# A helical minibinder on the surface of a DUF1934 protein

The binder covered a patch of β-strands and adjoining loops on a DUF1934 domain-containing protein from Bacillota. Much of this surface was aromatic or aliphatic, with charged side chains along one side. All structures and binding outcomes described here were computed, and none was measured.

Target sequence: MKIPIDIKIDSERIYSELGFRNGEEVPAPETSSMRFNGFMKKTKQGIQVEYSEIGESGKKSSVTTINTFGDNRIVSVNRIGQLNSHMVFEEGKCHTCIYDTGFFPMHLRVCTKGLTNNLSLQGGKIDIDYSVEIVGNLAEKNKLSVSVSPDKSIIIS

Starting binder, 65 residues: PIEKLPKYIQRLIEKYGLTDEQIEQVFDLYMKMADGIEKNEDSDEDIHQFGLILMYITLKLAEEN

A model of the two together, with the target as the first chain:
């Protein structure tokens, strides 16, 4: 059973000196705000959210699946598209995550400083504060916010 | 040429002492990615991920020295 949803993705990225610029002196954090339509369903371990980006041809260009686990303590984000990625977030933990470039797998070390997740079948929000390391170098620090709202205009009763 | 690469890549090249051949490999990848971005109208997230890929390749080439 899938629930139609509205999804808002907000992100803030701060690049490190070794990775991108003069450490954390990027003149302003790079921010983005995007909205998508998608679906949410209950799973055995929690909740799954899925949304697609649609290209100009009307065909899907990417599919993103977000899963929650362990009473909202663990979040995974899987993206399939031009590049494939699978990231796992768990507060206070580091996970090796994989970006599949189509030519070779790239390994990232993702360390989650903070995770707040009140997502339920009535909607909610996931906030993740994490860092990314590449080949032993801090590349960036990210803050990601996923806001989910049931879309009552398309729910059939 | 190194001056056409993003500044963070230039700093990695200088820090780790990439050879001219390695710099050319990084530059070729950068140009291929930039061309692909324009042609495919890639999303902001795709562009960000390409930046991570460029950093990764630069660092992996540096390991060969």

Helix 3 of the binder supplied most of the initial interface, pairing its E45 and D46 with the target's R13 and R79 and laying its following turns across the hydrophobic patch. Each variant was built on the best design so far, called the reference, and compared with it.

## The three helices against the hydrophobic patch

Once R11K+D42Q+L52A was in the sequence, predicted affinity was essentially unchanged, so the start remained the reference. In helix 3, A52 kept the target's Y99 but traded I134 for F20. K11 in helix 1 lost the target's R21, while Q42 in the loop settled against its Q82. These gains and losses may have offset each other.

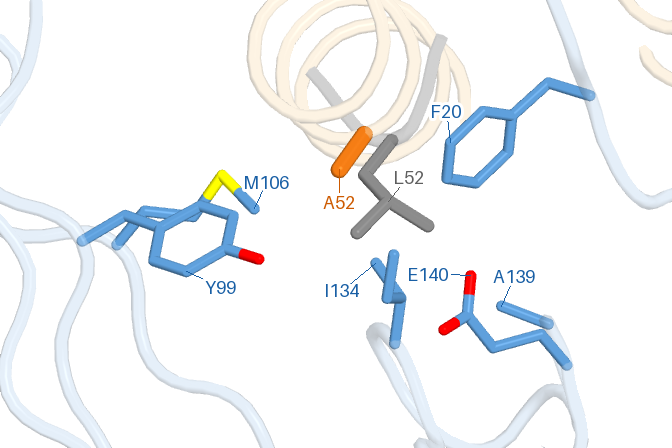
L52A near target F20, Y99 and I134, with the old side chain gray, the new one orange and target residues blue. Only one of the repeated predictions is pictured each time, with dashes for its possible hydrogen bonds; some don't hold up in repeat predictions, and the text doesn't count them.

Set against the reference, Y8N was indistinguishable in predicted binding and was not kept. The helix 1 tyrosine had only grazed the target's G19. Asparagine hydrogen-bonded to the target backbone at L18 and F20, but such bonds often do little more than replace those made with water.

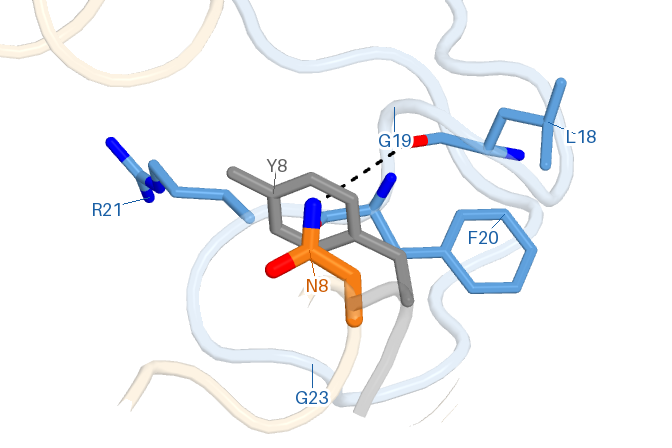
Y8N beside target L18, G19 and F20.

In silico, G36M raised affinity, and it became the reference. Glycine in helix 2 had made no steady contact, whereas methionine reached the target's Q82 and F103, and the binder's L29 joined in against target F103 and F104. Covering these aromatic rings probably helped, and replacing glycine may also have steadied the helix.

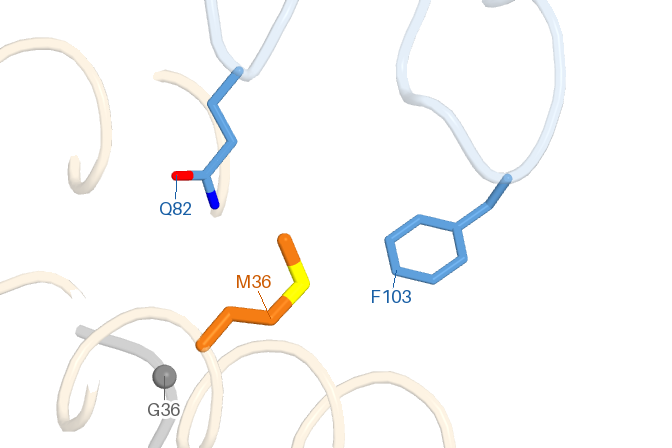
G36M with target Q82 and F103.

The L52V+Y56F variant was predicted to be a worse binder and was dropped. In helix 3, V52 added target Y99 and L108 to its I134 contact, while F56 kept the tyrosine's hydrophobic partners but lost target H107. The pose shifted, and the binder's R11, L12 and L29 each lost a contact, suggesting a poorer overall fit that could not be assigned to either change alone.

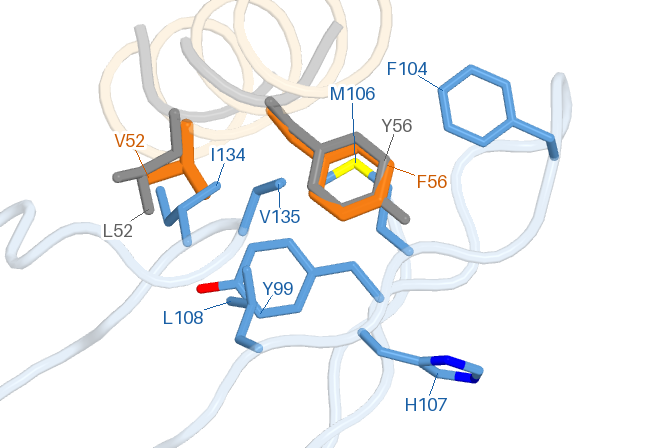
L52V+Y56F among target Y99, F104, M106, H107 and I134.

## The polar edge and the neighbouring target loop

With Y8P+H48W in place, predicted affinity was lower. H48 in helix 3 had hydrogen-bonded to both R13 and E140 of the target, and tryptophan kept only the E140 bond. Proline, like the tyrosine before it, merely brushed the target, though it could have disturbed helix 1. Neither change was kept.

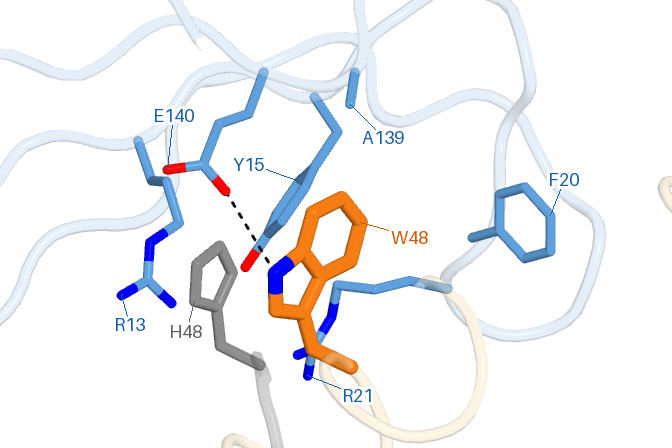
H48W beside target R13, Y15 and E140.

H48M, compared with the same reference, showed inferior computed binding and was discarded. Methionine still lay against the target's R13 and Y15 but made neither of histidine's hydrogen bonds. This single change suggested that the site rewarded the ring's polar nitrogens as well as its bulk.

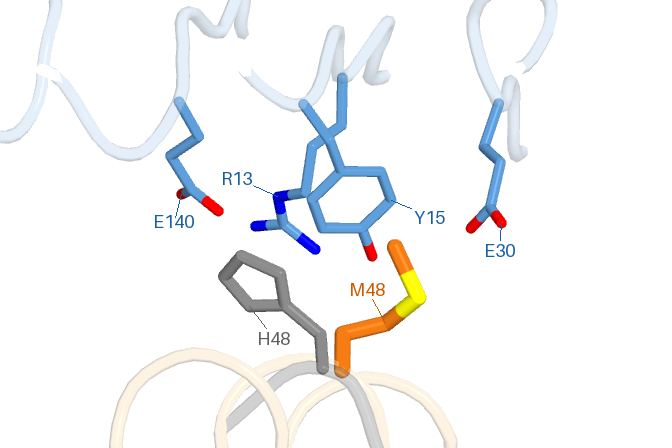
H48M with target R13, Y15 and E140.

In the model, Y8N left affinity about where it was, this time on the M36 background. Asparagine replaced the tyrosine's glancing contacts with a hydrogen bond to the target's L18 backbone and packing against G19 and F20. Closer contact with this loop again brought no evident benefit, and Y8 stayed.

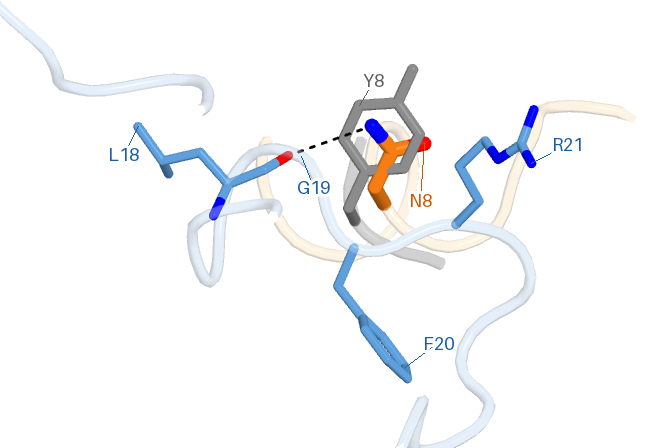
Y8N against the target segment from L18 to R21.

## Helices 2 and 3 around the target's aromatic loop

The F50Y+M55S+Y56M variant was predicted to be a far worse binder and was rejected. In the reference, F50 had rested on target L83, M55 on target L18 and A139, and Y56 on a cluster including target F104, M106 and I134. The variant could not be placed on the target with confidence, so its contacts were unknown. Lost hydrophobic packing along helix 3 was a plausible cause.

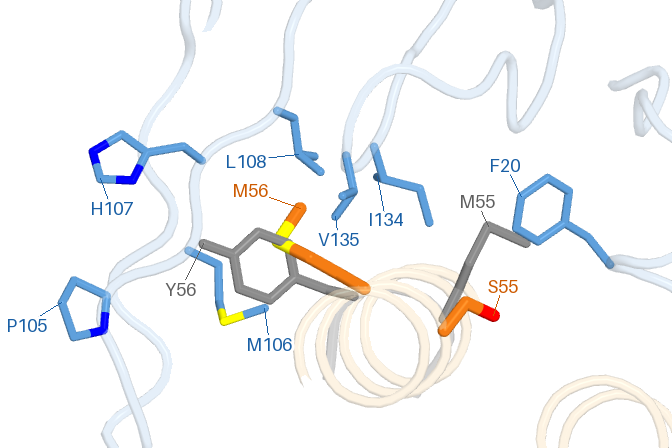
M55S and Y56M with target F20, M106, I134 and V135.

Once Q49M+I53G was introduced, predicted affinity was higher, and both helix 3 changes were carried forward. M49 stayed on the target's L83 and Y99 without glutamine's hydrogen bond, and G53 gave up most of isoleucine's packing. Meanwhile the binder's D46, F50 and L52 gained contacts with target L83, F103 and M106, respectively. Removing bulk may have let the helix settle, although the two changes were not separated here.

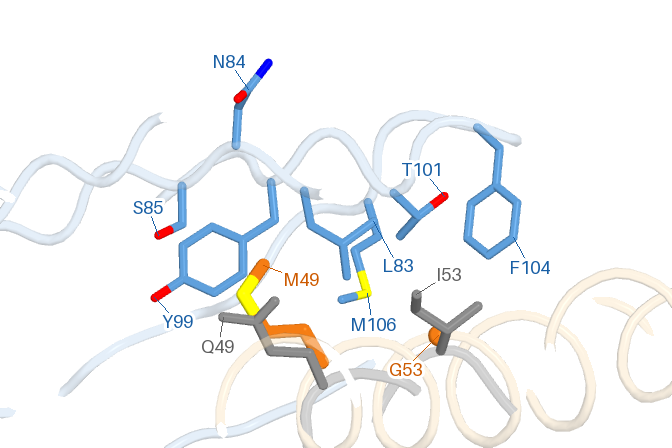
Q49M+I53G near target L83, Y99, F104 and M106.

Set against that reference, M36R was superior in predicted binding and replaced it. Arginine kept methionine's contact with the target's F103 but lost the one with Q82, and the binder's R11 regained target F20. These contacts did not readily explain the gain, though a long side chain with a charged tip may suit a partly exposed site.

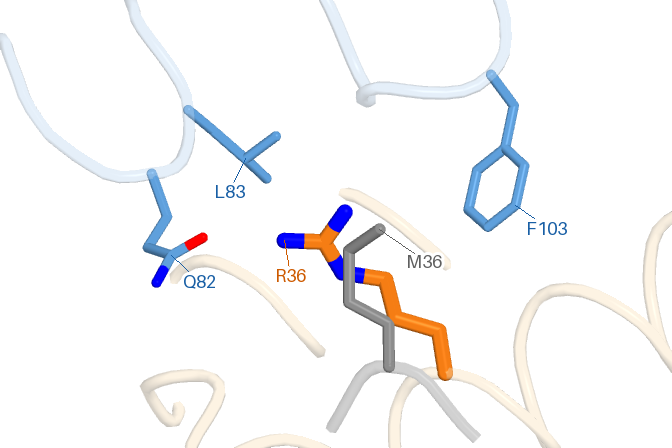
M36R beside target Q82, L83 and F103.

In silico, K60W did not appreciably alter affinity, and the lysine stayed. Near the end of helix 3, it had leaned on the target's V135, which tryptophan scarcely reached. The larger ring found no new surface to cover.

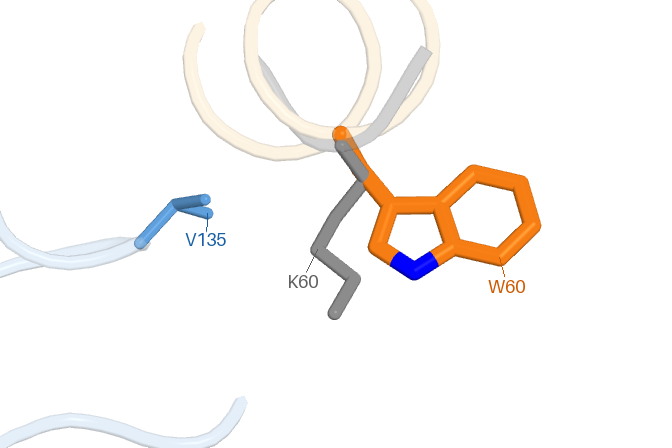
K60W next to target V135.

The H48R+F50L variant was modelled as a worse binder and was set aside. L50 retained the phenylalanine's partners, target L83 and F103. R48 formed a salt bridge with the target's E30, but lost the hydrogen bonds to R13 and E140 and brought a positive charge close to R13. That fitted the other H48 replacements, although F50L may have contributed.

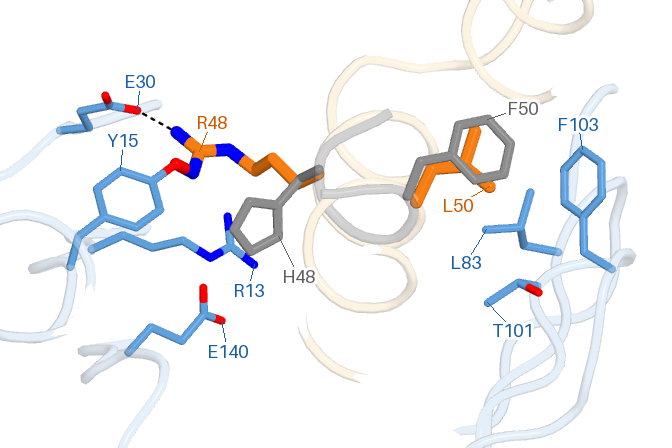
H48R+F50L with target R13, E30, L83, F103 and E140.

With K32Y in helix 2, expected affinity was lower, so K32 was retained. Tyrosine touched the target's F103 as lysine had, but the binder's M33, R36 and F50 all lost their contacts with that ring. The bulkier residue apparently disrupted packing shared among several neighbours.

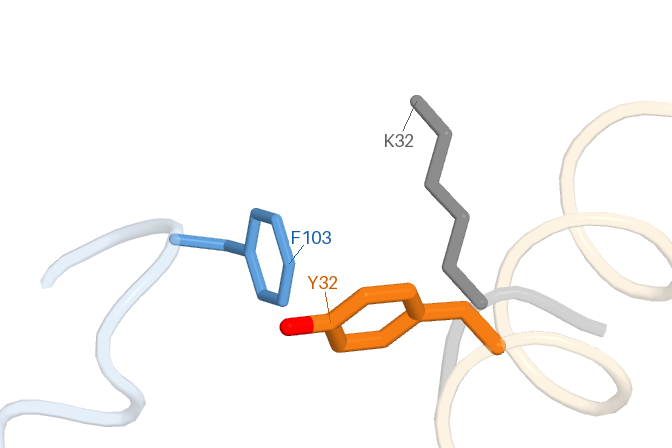
K32Y beside target F103.

## The binder's connecting loop and helix 3

When D42L+M49Q+L59F was compared with the reference, its computed binding was superior, and all three changes were adopted. In the loop, L42 reached the target's Q82, where aspartate had made no steady contact. The restored Q49 lay against target L83 and Y99 and hydrogen-bonded to the backbone of N84 and D100, which methionine could not do. F59 kept leucine's partners and added target L18, while the binder's R36 gained a bond to the target's Q82 backbone. No single change could be credited.

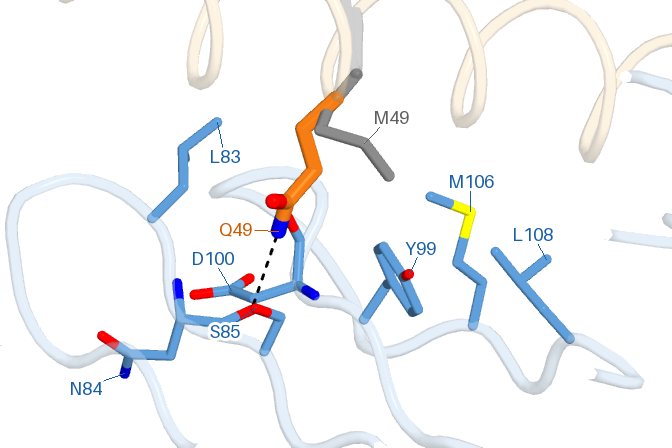
M49Q among target L83, N84, Y99 and D100.

In the calculation, N40Y lowered affinity, and it was not kept. The loop tyrosine pressed against the target's Q82, which asparagine had only skimmed, but the binder's R36 lost a hydrogen bond to that residue. The binder's R11 also approached the like-charged target R21. The new packing perhaps cost more than it supplied.

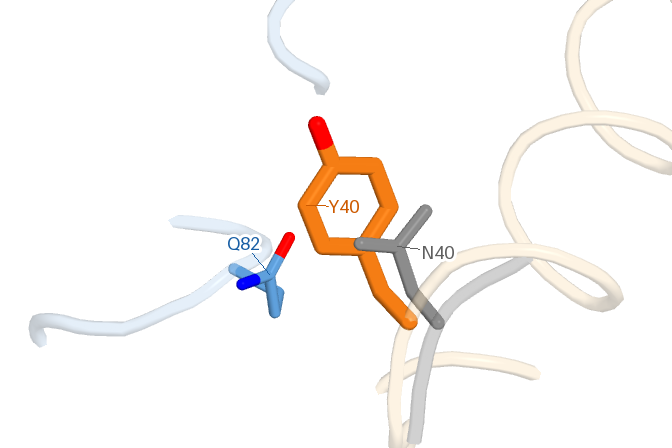
N40Y next to target Q82.

The L42N variant was predicted to be about as good a binder as the reference, which stayed in place. Asparagine exchanged leucine's packing on the target's Q82 for a hydrogen bond, suggesting that this position could use either kind of contact.

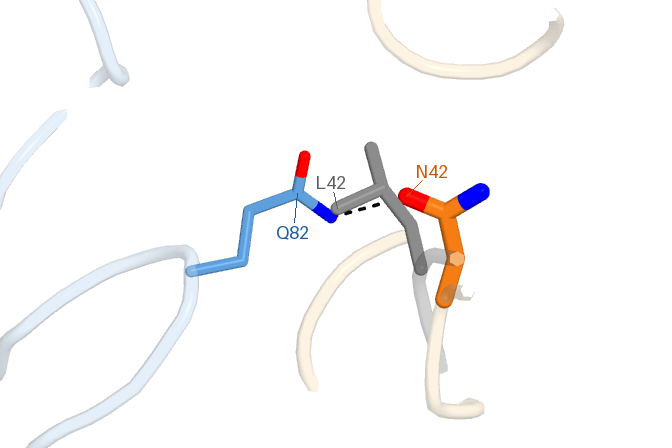
L42N with target Q82.

Once R11T+E41N+E45Q was in the sequence, predicted affinity fell, and the changes were dropped. In the loop, N41 lost glutamate's hydrogen bonds to target E56 and S57, and in helix 3, Q45 lost the salt bridge to target R13. Position 11 made only marginal contact either way. Relieving the repulsion between binder E41 and target E56 apparently did not make up for the losses.

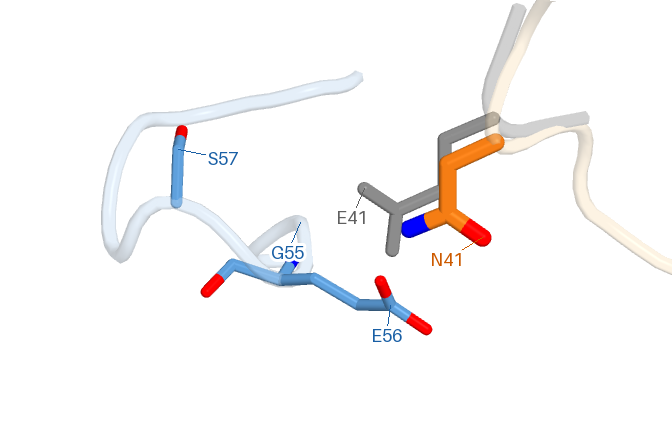
E41N beside target G55, E56 and S57.

Set against the reference, E45T was indistinguishable in modelled binding and was not adopted. Threonine kept the contact with target R79 but gave up the R13 salt bridge. That bridge therefore seemed dispensable, making E41N a likelier, though unproven, cause of the preceding decline.

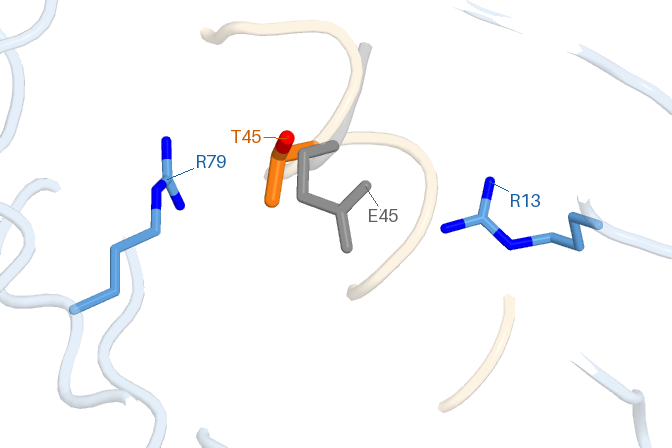
E45T near target R13 and R79.

## The interface as a whole

The best design carried G36R+D42L+I53G+L59F relative to the start. It was predicted to bind far better than the start, with a confidently modelled interface.

Final sequence: PIEKLPKYIQRLIEKYGLTDEQIEQVFDLYMKMADRIEKNELSDEDIHQFGLGLMYITFKLAEEN

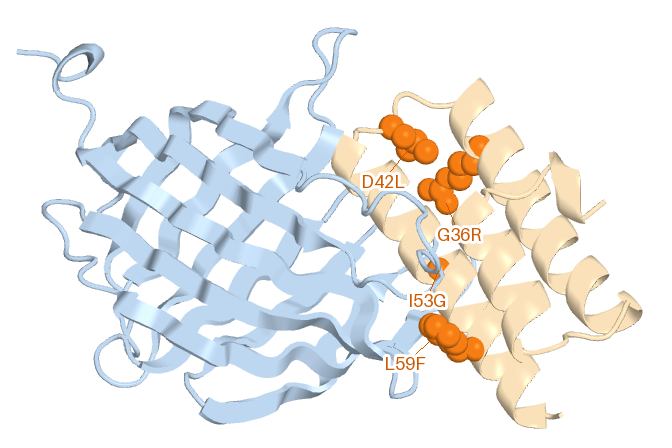
The final complex, with the target pale blue, the binder pale orange and side chains that differ from the start as orange spheres.

The predictions favored a hydrophobic face on helix 3, with F50, L52, M55, Y56 and F59 covering the target from L83 and Y99 to I134 and V135. Glycine was accommodated at binder position 53, though it was tested only alongside another change. Among the binder's polar positions, they favored histidine at 48, bridging target R13 and E140, and arginine at 36, near target Q82 and F103. The binder's Q49 and E41 added hydrogen bonds to the target backbone, but their individual worth was not isolated.

Binder positions 42, 45 and 60 tolerated the alternatives tried, as position 8 did asparagine. The predictions argued against replacing H48, altering F50, M55 and Y56 together, or placing tyrosine at 32 or 40, where an added ring came at the expense of its neighbours' contacts with the target.